Scientist: An aspartate on one helix of the target is ringed by side chains and backbone from our starting nanobody. The target is RNA 2',3'-cyclic phosphodiesterase from Alicyclobacillus.

Target sequence: MTAVARLFIGVELDAAAKETLRRWQDRLRAWGVTARWTRAPLLHMTVLFLGEVPETDVDAVAAASTYMLAEEQAVVLTVDRLGMFWRNRILWAGTPPACAAEFARVHHRLAAGLRADLGLVIDDRPFQAHITLARDLHRPFPTDWLRHPGFPDAGFCMPVNALALFASERPAGQVVHRALVRLPFGRSAGRC

Starting nanobody: QVQLVESGGGSVQPGESLRLSCQASGRRGIPYAMAWYRQAPGKQRELVARISFVGDIEYGDSAWGRFTISRDNTRNTVYLQMTSLNVEDTAVYYCNGKIRKRIGTGEEDDYWGRGTQVTVSS

Computed backbone of the complex, before any changes:
Amino acid sequence: MTAVARLFIGVELDAAAKETLRRWQDRLRAWGVTARWTRAPLLHMTVLFLGEVPETDVDAVAAASTYMLAEEQAVVLTVDRLGMFWRNRILWAGTPPACAAEFARVHHRLAAGLRADLGLVIDDRPFQAHITLARDLHRPFPTDWLRHPGFPDAGFCMPVNALALFASERPAGQVVHRALVRLPFGRSAGRC
Amino acid sequence: QVQLVESGGGSVQPGESLRLSCQASGRRGIPYAMAWYRQAPGKQRELVARISFVGDIEYGDSAWGRFTISRDNTRNTVYLQMTSLNVEDTAVYYCNGKIRKRIGTGEEDDYWGRGTQVTVSS
């Protein structure tokens, strides 16, 4: 039996971005939103979920992904809204449509290349740019609360010059996302 | 096709240092593993060092403690920093790169550079 790694490609958030999202979570909690809140080390944006990959192939996935990104323009991540996937009970931070479209382009480039070059089986569900803030959301909430005067921040902007390949692991039963390697874009992001 | 181009070889005196570089390019993508091999006159080719894309390293017996392999995935380049060189390090140094054909099969292609000469003499 070949050991497997559970992989995804995503954006590592910097400390300032995570602090903004922590303040959003605190305010929503104070305003009565009940949910299971994502811990700061787990805050991220998934670009492409890869599922289970043989451990002996992790380097090949990383190398092929870097090759796909070598001709791609790095993206500026803008996060400026709240939303929910109510059916799934997920509360999330979201991006403007233009930003979502840029990450969708990257998602599709990676998925197509990994399928064609390595034969990787990749889920074909539509890409939705989001950062999960909480799960098990008890009831719907007004997503326009972000514009309420009492809300702490309007969001953040973060240049994304590289993605990371993550392994999702459960040491001692708690999930951890370990960044295995940096996957740089070929061209640097614009300014915020 | 992947092309591997070595540079940095030359002649030095015992105790000196050299840094070898190998850049991979081509349409087949980036090697998931890159390595340095060497072949001295009358000897078989031997592994000096290997590094995977995520940074796992293997050193051959001749390199242990004196040589350091590293890679820059942005430039698709691997380096061999050689220190405390001695006459027995005189050899042609070859870059090797491996590309996976398909996940789950173990199938791969090997690519080799033309080599770069390292000569250590008084």
């Amino acid at each position: 039996m070949t050991a497997v790694a559970r992989l995804f490609i995503g954006v590592e958030l910097d400390a300032a971005a995570k602090e903004t999202l922590r303040r959003w979570q605190d305010r929503l909690r104070a305003w009565g939103v009940t949910a299971r809140w994502t811990r700061a080390p787990l805050l991220h944006m998934t670009v492409l979920f890869l599922g289970e990959v043989p451990e002996t192939d992790v380097d090949a996935v990383a190398a092929a992904s870097t090759y796909m990104l070598a001709e791609e323009q790095a993206v500026v991540l803008t996060v400026d809204r709240l939303g929910m996937f109510w059916r799934n009970r997920i509360l999330w931070a979201g991006t403007p449509p233009a930003c979502a479209a840029e990450f969708a382009r990257v998602h599709h480039r990676l998925a197509a290349g990994l399928r064609a070059d390595l034969g990787l089986v990749i889920d074909d569900r539509p890409f939705q740019a989001h950062i999960t803030l909480a799960r098990d959301l008890h009831r719907p909430f007004p997503t326009d609360w972000l514009r309420h005067p009492g809300f702490p921040d309007a969001g953040f902007c973060m240049p994304v010059n590289a993605l990371a390949l993550f392994a999702s692991e459960r040491p001692a039963g708690q999930v951890v996302h370990r960044a295995l390697v940096r996957l740089p874009f070929g061209r640097s992001a614009g300014r915020c | 096709q992947v092309q591997l181009v070595e540079s940095g070889g030359g002649s030095v005196q015992p105790g000196e240092s050299l840094r070898l570089s190998c850049q991979a390019s081509g349409r087949r993508g980036i090697p998931y593993a890159m390595a340095w091999y060497r072949q001295a006159p009358g000897k078989q080719r031997e592994l000096v060092a290997r590094i995977s894309f995520v940074g796992d390293i293997e050193y051959g017996d001749s390199a242990w403690g004196r040589f350091t392999i590293s890679r820059d995935n942005t430039r698709n380049t691997v380096y061999l920093q050689m220190t405390s060189l001695n006459v027995e390090d005189t050899a042609v140094y070859y870059c090797n790169g491996k590309i996976r054909k398909r996940i789950g099969t173990g199938e791969e292609d090997d690519y080799w550079g033309r080599g770069t000469q390292v000569t250590v003499s008084s």

Colleague: That is the target's Asp59, numbering sequentially along each chain rather than by an antibody scheme. Every structure here, and every gain, loss or tie, is computed rather than measured. Each trial is compared with the parent sequence, the best design up to that point.

Scientist: Is glycine 104 to alanine, in CDR3, likely to strengthen binding?

Colleague: No, it is predicted to weaken it. The Gly104 backbone hydrogen-bonds to the target's Asp57, while alanine keeps no steady contact. The methyl group may disturb the loop shape that bond needs.

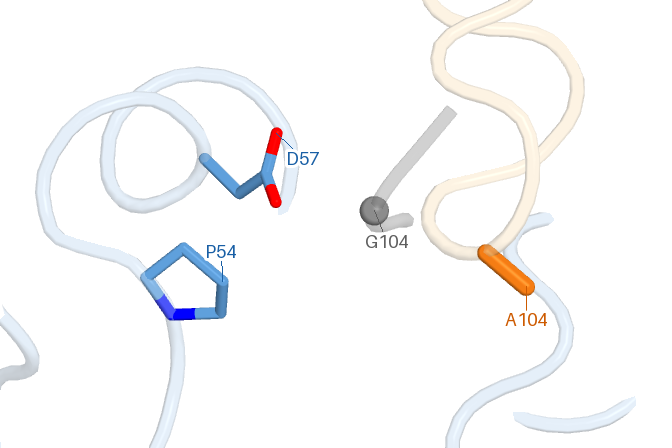
Glycine 104 to alanine near target Pro54 and Asp57, with the old side chain gray, the new one orange and target residues blue. Here and below, any dashes link polar atoms that lie close in one sampled model; a bond that most other predictions lack is treated as absent in the text.

Scientist: Tell me what glycine 29 to methionine, serine 52 to tyrosine and arginine 100 to tyrosine do to affinity.

Colleague: They lower predicted affinity sharply. Met29 reaches the target's Asp117, but Tyr52 loses serine's hydrogen bond to Asp59, and Tyr100 cannot replace arginine's salt bridge to Asp57. Losing that charge pair plausibly hurts, though the mutations aren't separated.

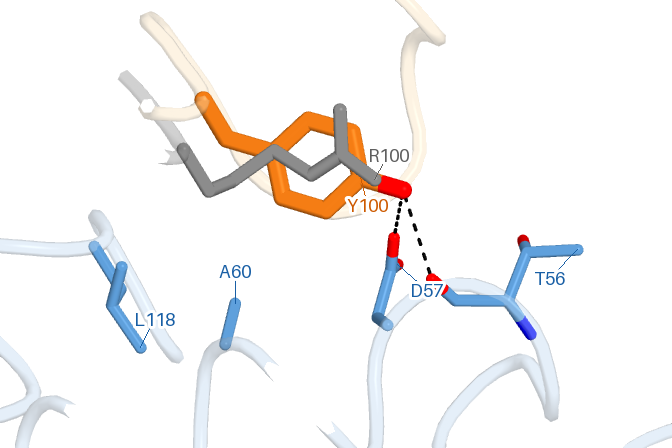
Arginine 100 to tyrosine beside target Thr56, Asp57, Ala60 and Leu118.

Scientist: Assess whether glycine 29 to tryptophan, in CDR1, damages binding.

Colleague: It does; predicted binding suffers. Glycine grazes the target's Tyr67, and tryptophan finds no lasting partner. The binder's Arg28 gains contacts with Tyr67 and Asp117, so the contacts alone don't explain the decline.

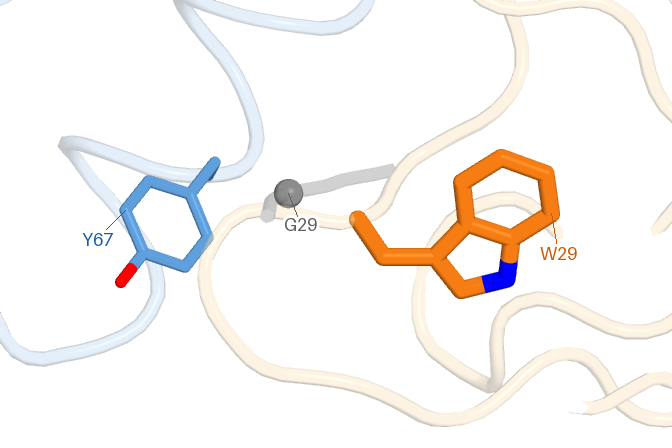
Glycine 29 to tryptophan near target Tyr67.

Scientist: Are arginine 27 to proline, valine 54 to asparagine and lysine 101 to serine likely to strengthen binding?

Colleague: No, they probably weaken it greatly. Pro27 keeps the backbone bond to the target's Tyr67, and position 101 stays marginal. In CDR2, Asn54 hydrogen-bonds to Asp59 but gives up valine's packing on Val181, and neighboring Phe53 loses its backbone bond to Asp59. A polar group may suit this greasy edge poorly.

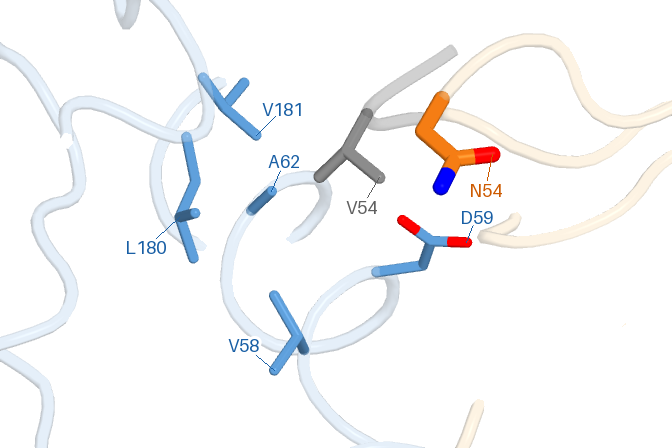
Valine 54 to asparagine beside target Asp59, Leu180 and Val181.

Scientist: Tell me what lysine 101 to asparagine does to affinity.

Colleague: It leaves predicted affinity about unchanged, and the parent sequence stays. Both residues only brush the target's Asp117 and Leu118, so the lysine's charge seems to contribute little.

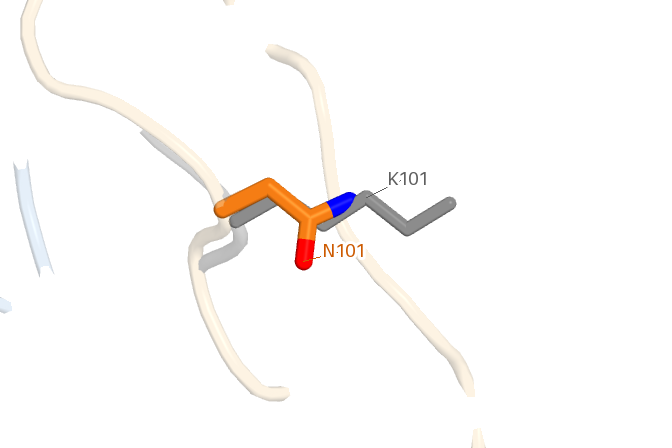
Lysine 101 to asparagine, with no target residue close enough to draw.

Scientist: Assess whether tyrosine 32 to phenylalanine, phenylalanine 53 to asparagine and arginine 102 to serine damage binding.

Colleague: They do; predicted binding suffers badly, and no reliable pose emerges. In the parent, Tyr32 rests on the target's Asp59 and Ala60, Arg102 is peripheral, and Phe53 covers Asp59, Ala62, Ala63, Thr66 and Val181. Removing that broad ring is my suspect, but there are no new contacts to read.

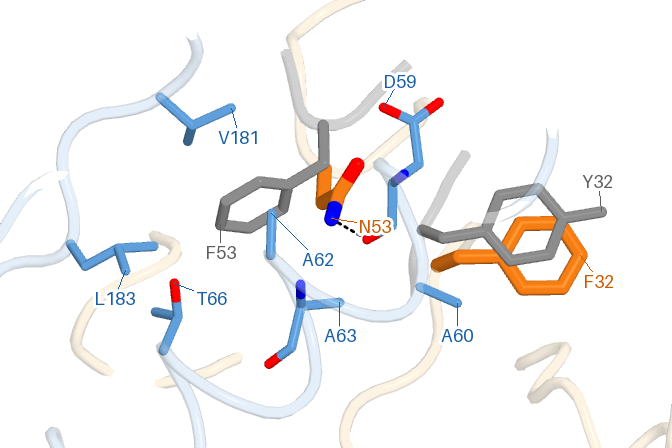
Phenylalanine 53 to asparagine and tyrosine 32 to phenylalanine near target Asp59, Ala60, Ala62, Ala63 and Thr66.

Scientist: Are tyrosine 32 to methionine, phenylalanine 53 to leucine and valine 54 to leucine likely to strengthen binding?

Colleague: No, a large loss is predicted. Met32 and Leu54 keep their predecessors' packing partners, but Leu53 reaches only the target's Ala62 and Ala63. Positions 52, 53 and 54 all lose their hydrogen bonds to Asp59, suggesting that CDR2 sits less well.

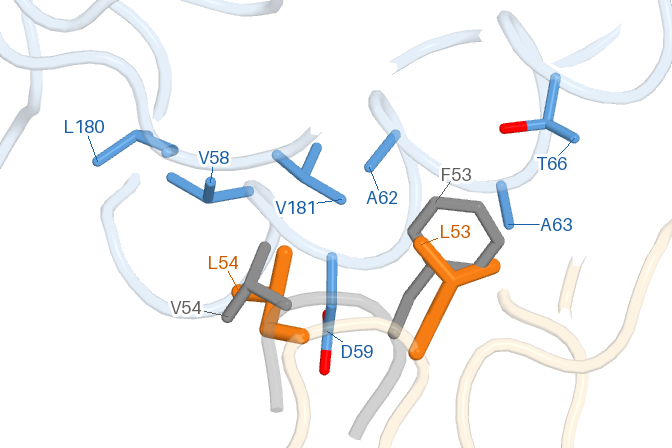
Phenylalanine 53 to leucine and valine 54 to leucine near target Asp59, Ala62, Ala63 and Val181.

Scientist: Tell me what glycine 29 to aspartate, isoleucine 30 to valine and arginine 102 to valine do to affinity.

Colleague: They lower it in the prediction. The shorter Val30 keeps the target's Ala63 and Tyr67 but loses Thr66. Asp29 makes no steady contact and may be unwelcome near Asp117, while Val102 stays peripheral. Any of them could contribute.

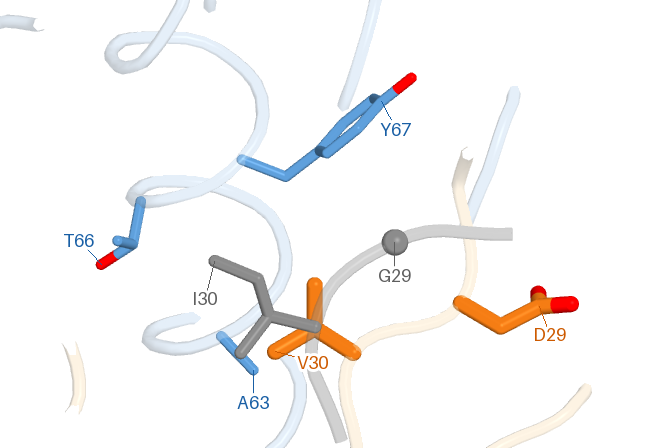
Isoleucine 30 to valine and glycine 29 to aspartate near target Ala63, Thr66 and Tyr67.

Scientist: Assess whether serine 52 to asparagine damages binding.

Colleague: It does; modelled binding weakens. Asparagine still hydrogen-bonds to the target's Asp59 and also packs on it, but the binder's Phe53 loses its backbone bond there. The new side chain may interfere with a more useful backbone interaction.

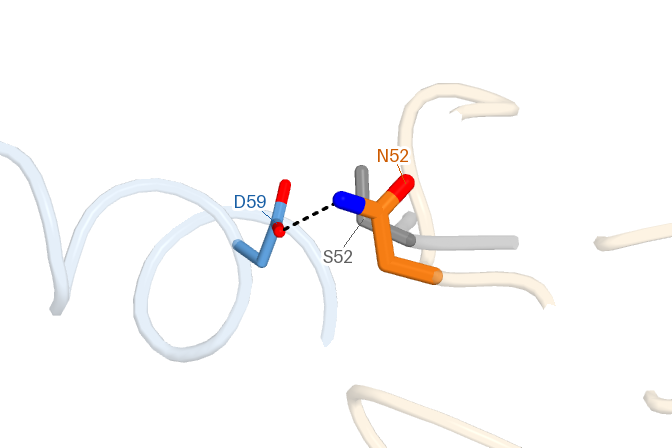
Serine 52 to asparagine beside target Asp59.

Scientist: Are phenylalanine 53 to leucine, isoleucine 103 to valine and glycine 104 to asparagine likely to strengthen binding?

Colleague: No, they probably weaken it severely. Leu53 again holds only the target's Ala62 and Ala63, losing the bond to Asp59. Val103 lets go of Pro54, while Asn104 picks it up and keeps the backbone bond to Asp57. The clearest loss of contact is at position 53.

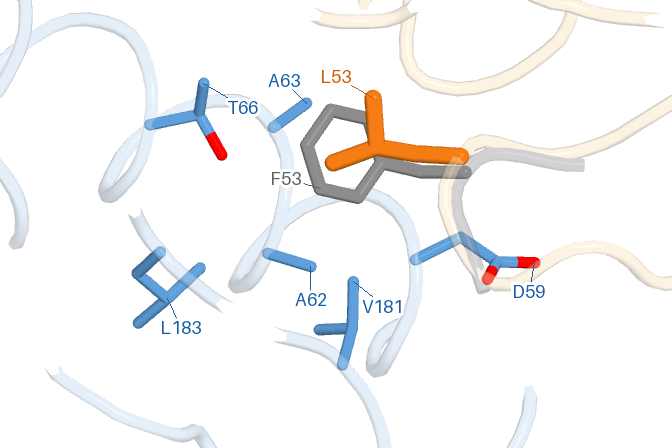
Phenylalanine 53 to leucine near target Asp59, Ala62, Ala63, Thr66 and Val181.

Scientist: Tell me what isoleucine 30 to glutamate, serine 52 to arginine and arginine 100 to tryptophan do to affinity.

Colleague: Predicted affinity falls steeply, with no trustworthy placement of the binder. The mutations put a charge where Ile30 packs on the target's helix, add bulk beside Asp59 and remove the partner for Asp57. I can't tell which matters most.

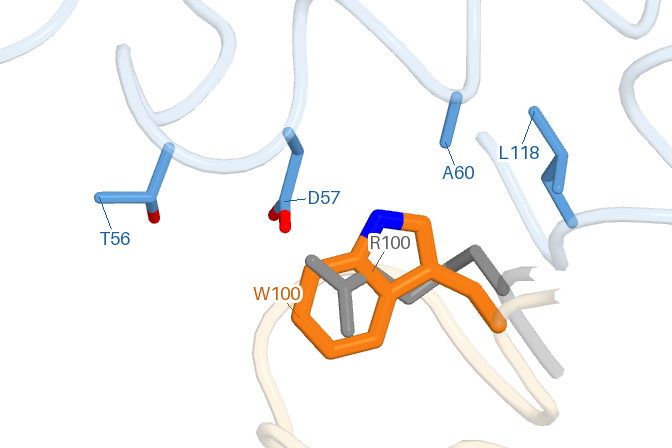
Arginine 100 to tryptophan near target Thr56, Asp57, Ala60 and Leu118.

Scientist: Assess whether arginine 28 to threonine, glycine 29 to lysine and serine 52 to alanine damage binding.

Colleague: They don't; predicted binding improves, and all three enter the parent sequence. Thr28 and Lys29 lightly touch the target's Tyr67, with the lysine also near Asp117. Ala52 gives up the hydrogen bond to Asp59, while the binder's Arg27 gains a salt bridge to Glu71 and Val54 reaches Leu180. Better charge matching may help, but no single mutation can take the credit.

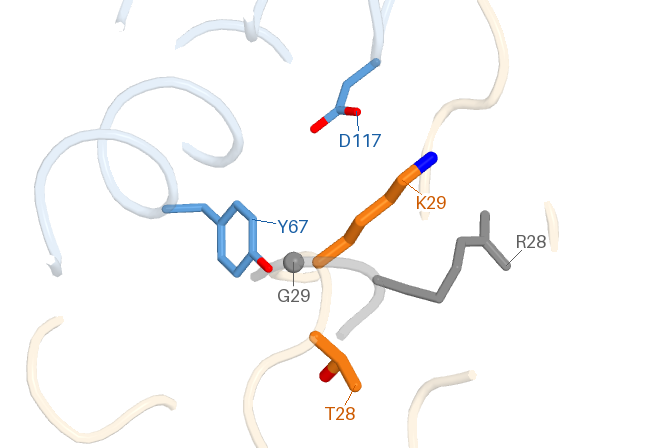
Glycine 29 to lysine and arginine 28 to threonine near target Tyr67 and Asp117.

Scientist: Is isoleucine 103 to valine likely to strengthen binding?

Colleague: No, it is probably neutral, so the parent keeps isoleucine. Both pack on the target's Asp57, Leu118 and Leu120 and form a backbone-to-backbone hydrogen bond with Leu118. The extra carbon appears dispensable.

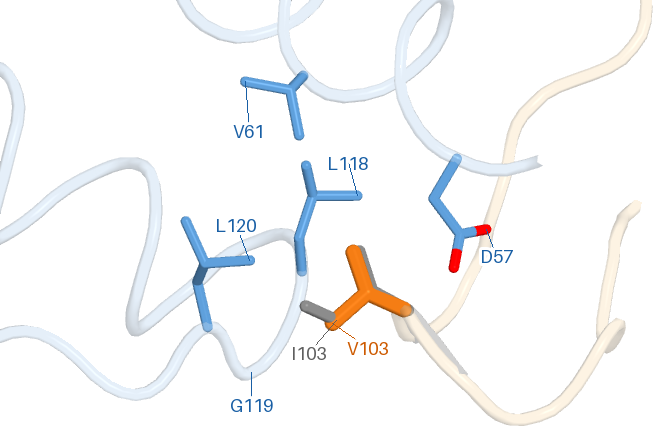
Isoleucine 103 to valine among target Asp57, Leu118 and Leu120.

Scientist: Tell me what alanine 52 to leucine does to affinity.

Colleague: It raises predicted affinity, and Leu52 joins the parent sequence. Alanine hardly reaches the target's Asp59, whereas leucine packs against it, although Val54 loses Leu180. With the CDR2 backbone already bonding to that aspartate, nonpolar cover seems useful here.

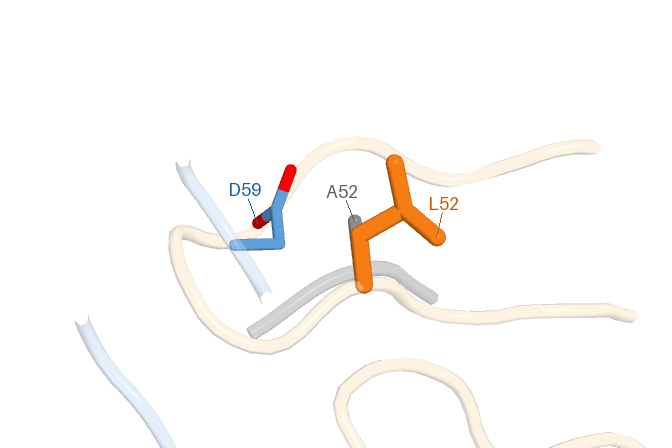
Alanine 52 to leucine beside target Asp59.

Scientist: Assess whether leucine 52 to lysine, phenylalanine 53 to leucine and isoleucine 103 to valine damage binding.

Colleague: They do; binding is expected to suffer. Lys52 packs on the target's Asp59 without forming a salt bridge. Leu53 keeps its backbone bond but loses packing on Asp59 and Thr66, and the parent's salt bridge from Lys29 to Asp117 disappears. Val103 is neutral alone, which points toward the CDR2 pair.

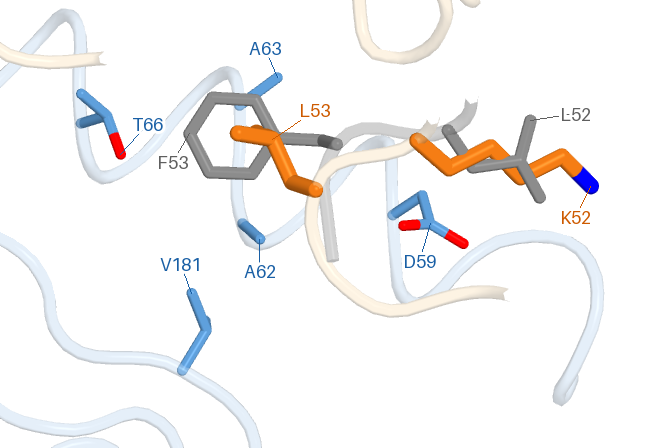
Phenylalanine 53 to leucine and leucine 52 to lysine near target Asp59, Ala62, Ala63 and Thr66.

Scientist: Are valine 54 to leucine, isoleucine 103 to valine and glutamate 108 to aspartate likely to strengthen binding?

Colleague: Yes, likely, and all three pass into the parent sequence. Leu54 keeps valine's contacts and adds the target's Ala62 and Leu180. Val103 holds the same partners, the binder's Arg102 settles on Gly119, and position 108 has no steady contact either way. Leucine's longer reach is a plausible cause, though it isn't tested alone.

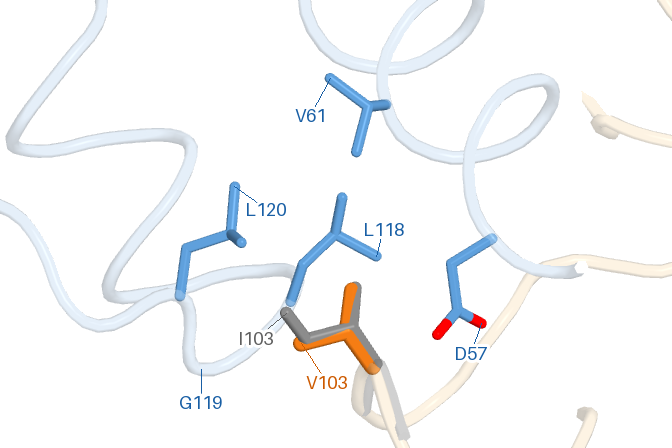
Isoleucine 103 to valine beside target Asp57, Val61, Leu118, Gly119 and Leu120.

Scientist: Tell me what tyrosine 32 to phenylalanine, leucine 54 to phenylalanine and arginine 100 to proline do to affinity.

Colleague: They cut predicted affinity heavily. Phe32 keeps its packing and Phe54 even adds the target's Val58. Pro100, however, loses both the salt bridge to Asp57 and the hydrogen bond to the Thr56 backbone, which may outweigh the added packing.

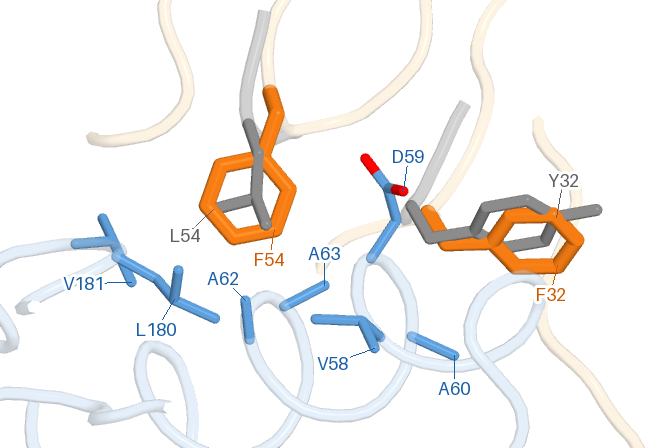
Leucine 54 to phenylalanine and tyrosine 32 to phenylalanine near target Val58, Asp59, Ala60, Leu180 and Val181.

Scientist: Assess whether arginine 100 to asparagine damages binding.

Colleague: It does; computed binding declines. Asparagine only skims the target's Asp117 and Leu118, losing arginine's links to Thr56, Asp57 and Ala60. This lone mutation suggests the position needs arginine's length and positive charge.

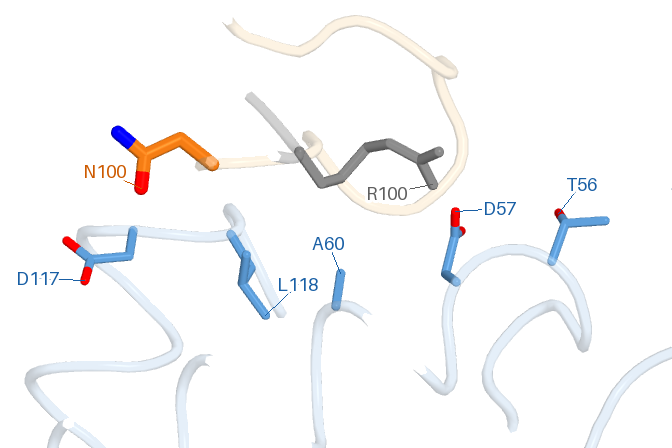
Arginine 100 to asparagine near target Thr56, Asp57, Ala60, Asp117 and Leu118.

Scientist: Which design comes out best overall?

Colleague: The parent sequence carrying Thr28, Lys29, Leu52, Leu54, Val103 and Asp108. It is predicted to bind far better than the start, with a confidently modelled interface.

Final nanobody: QVQLVESGGGSVQPGESLRLSCQASGRTKIPYAMAWYRQAPGKQRELVARILFLGDIEYGDSAWGRFTISRDNTRNTVYLQMTSLNVEDTAVYYCNGKIRKRVGTGEDDDYWGRGTQVTVSS

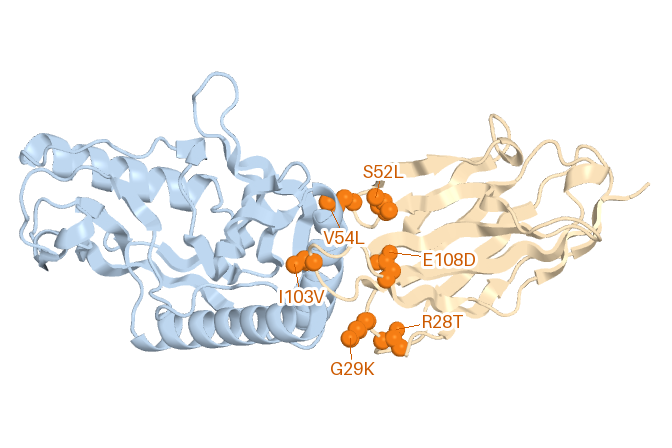
The whole final complex, with the target pale blue, the binder pale orange and side chains that differ from the start as orange spheres.

Scientist: So what does this target want from a binder?

Colleague: The predictions favor nonpolar CDR2 side chains around the target's Asp59, with the backbone at binder positions 53 and 54 supplying the hydrogen bonds. Leu52 covers the aspartate, Phe53 lies across Ala62, Ala63 and Thr66, and Leu54 reaches Leu180 and Val181.

In CDR3, they favor Arg100 against the target's Asp57, isoleucine or valine at 103 against Leu118 and Leu120, and glycine at 104. In the best design's CDR1, Ile30 and Tyr32 pack on the helix, while Arg27 and Lys29 pair with the target's Glu71 and Asp117.

They argue against replacing Arg100, alanine at 104, asparagine at 52 and tryptophan at 29. Shrinking Phe53 also looks unwise, although that evidence comes only from combined mutations.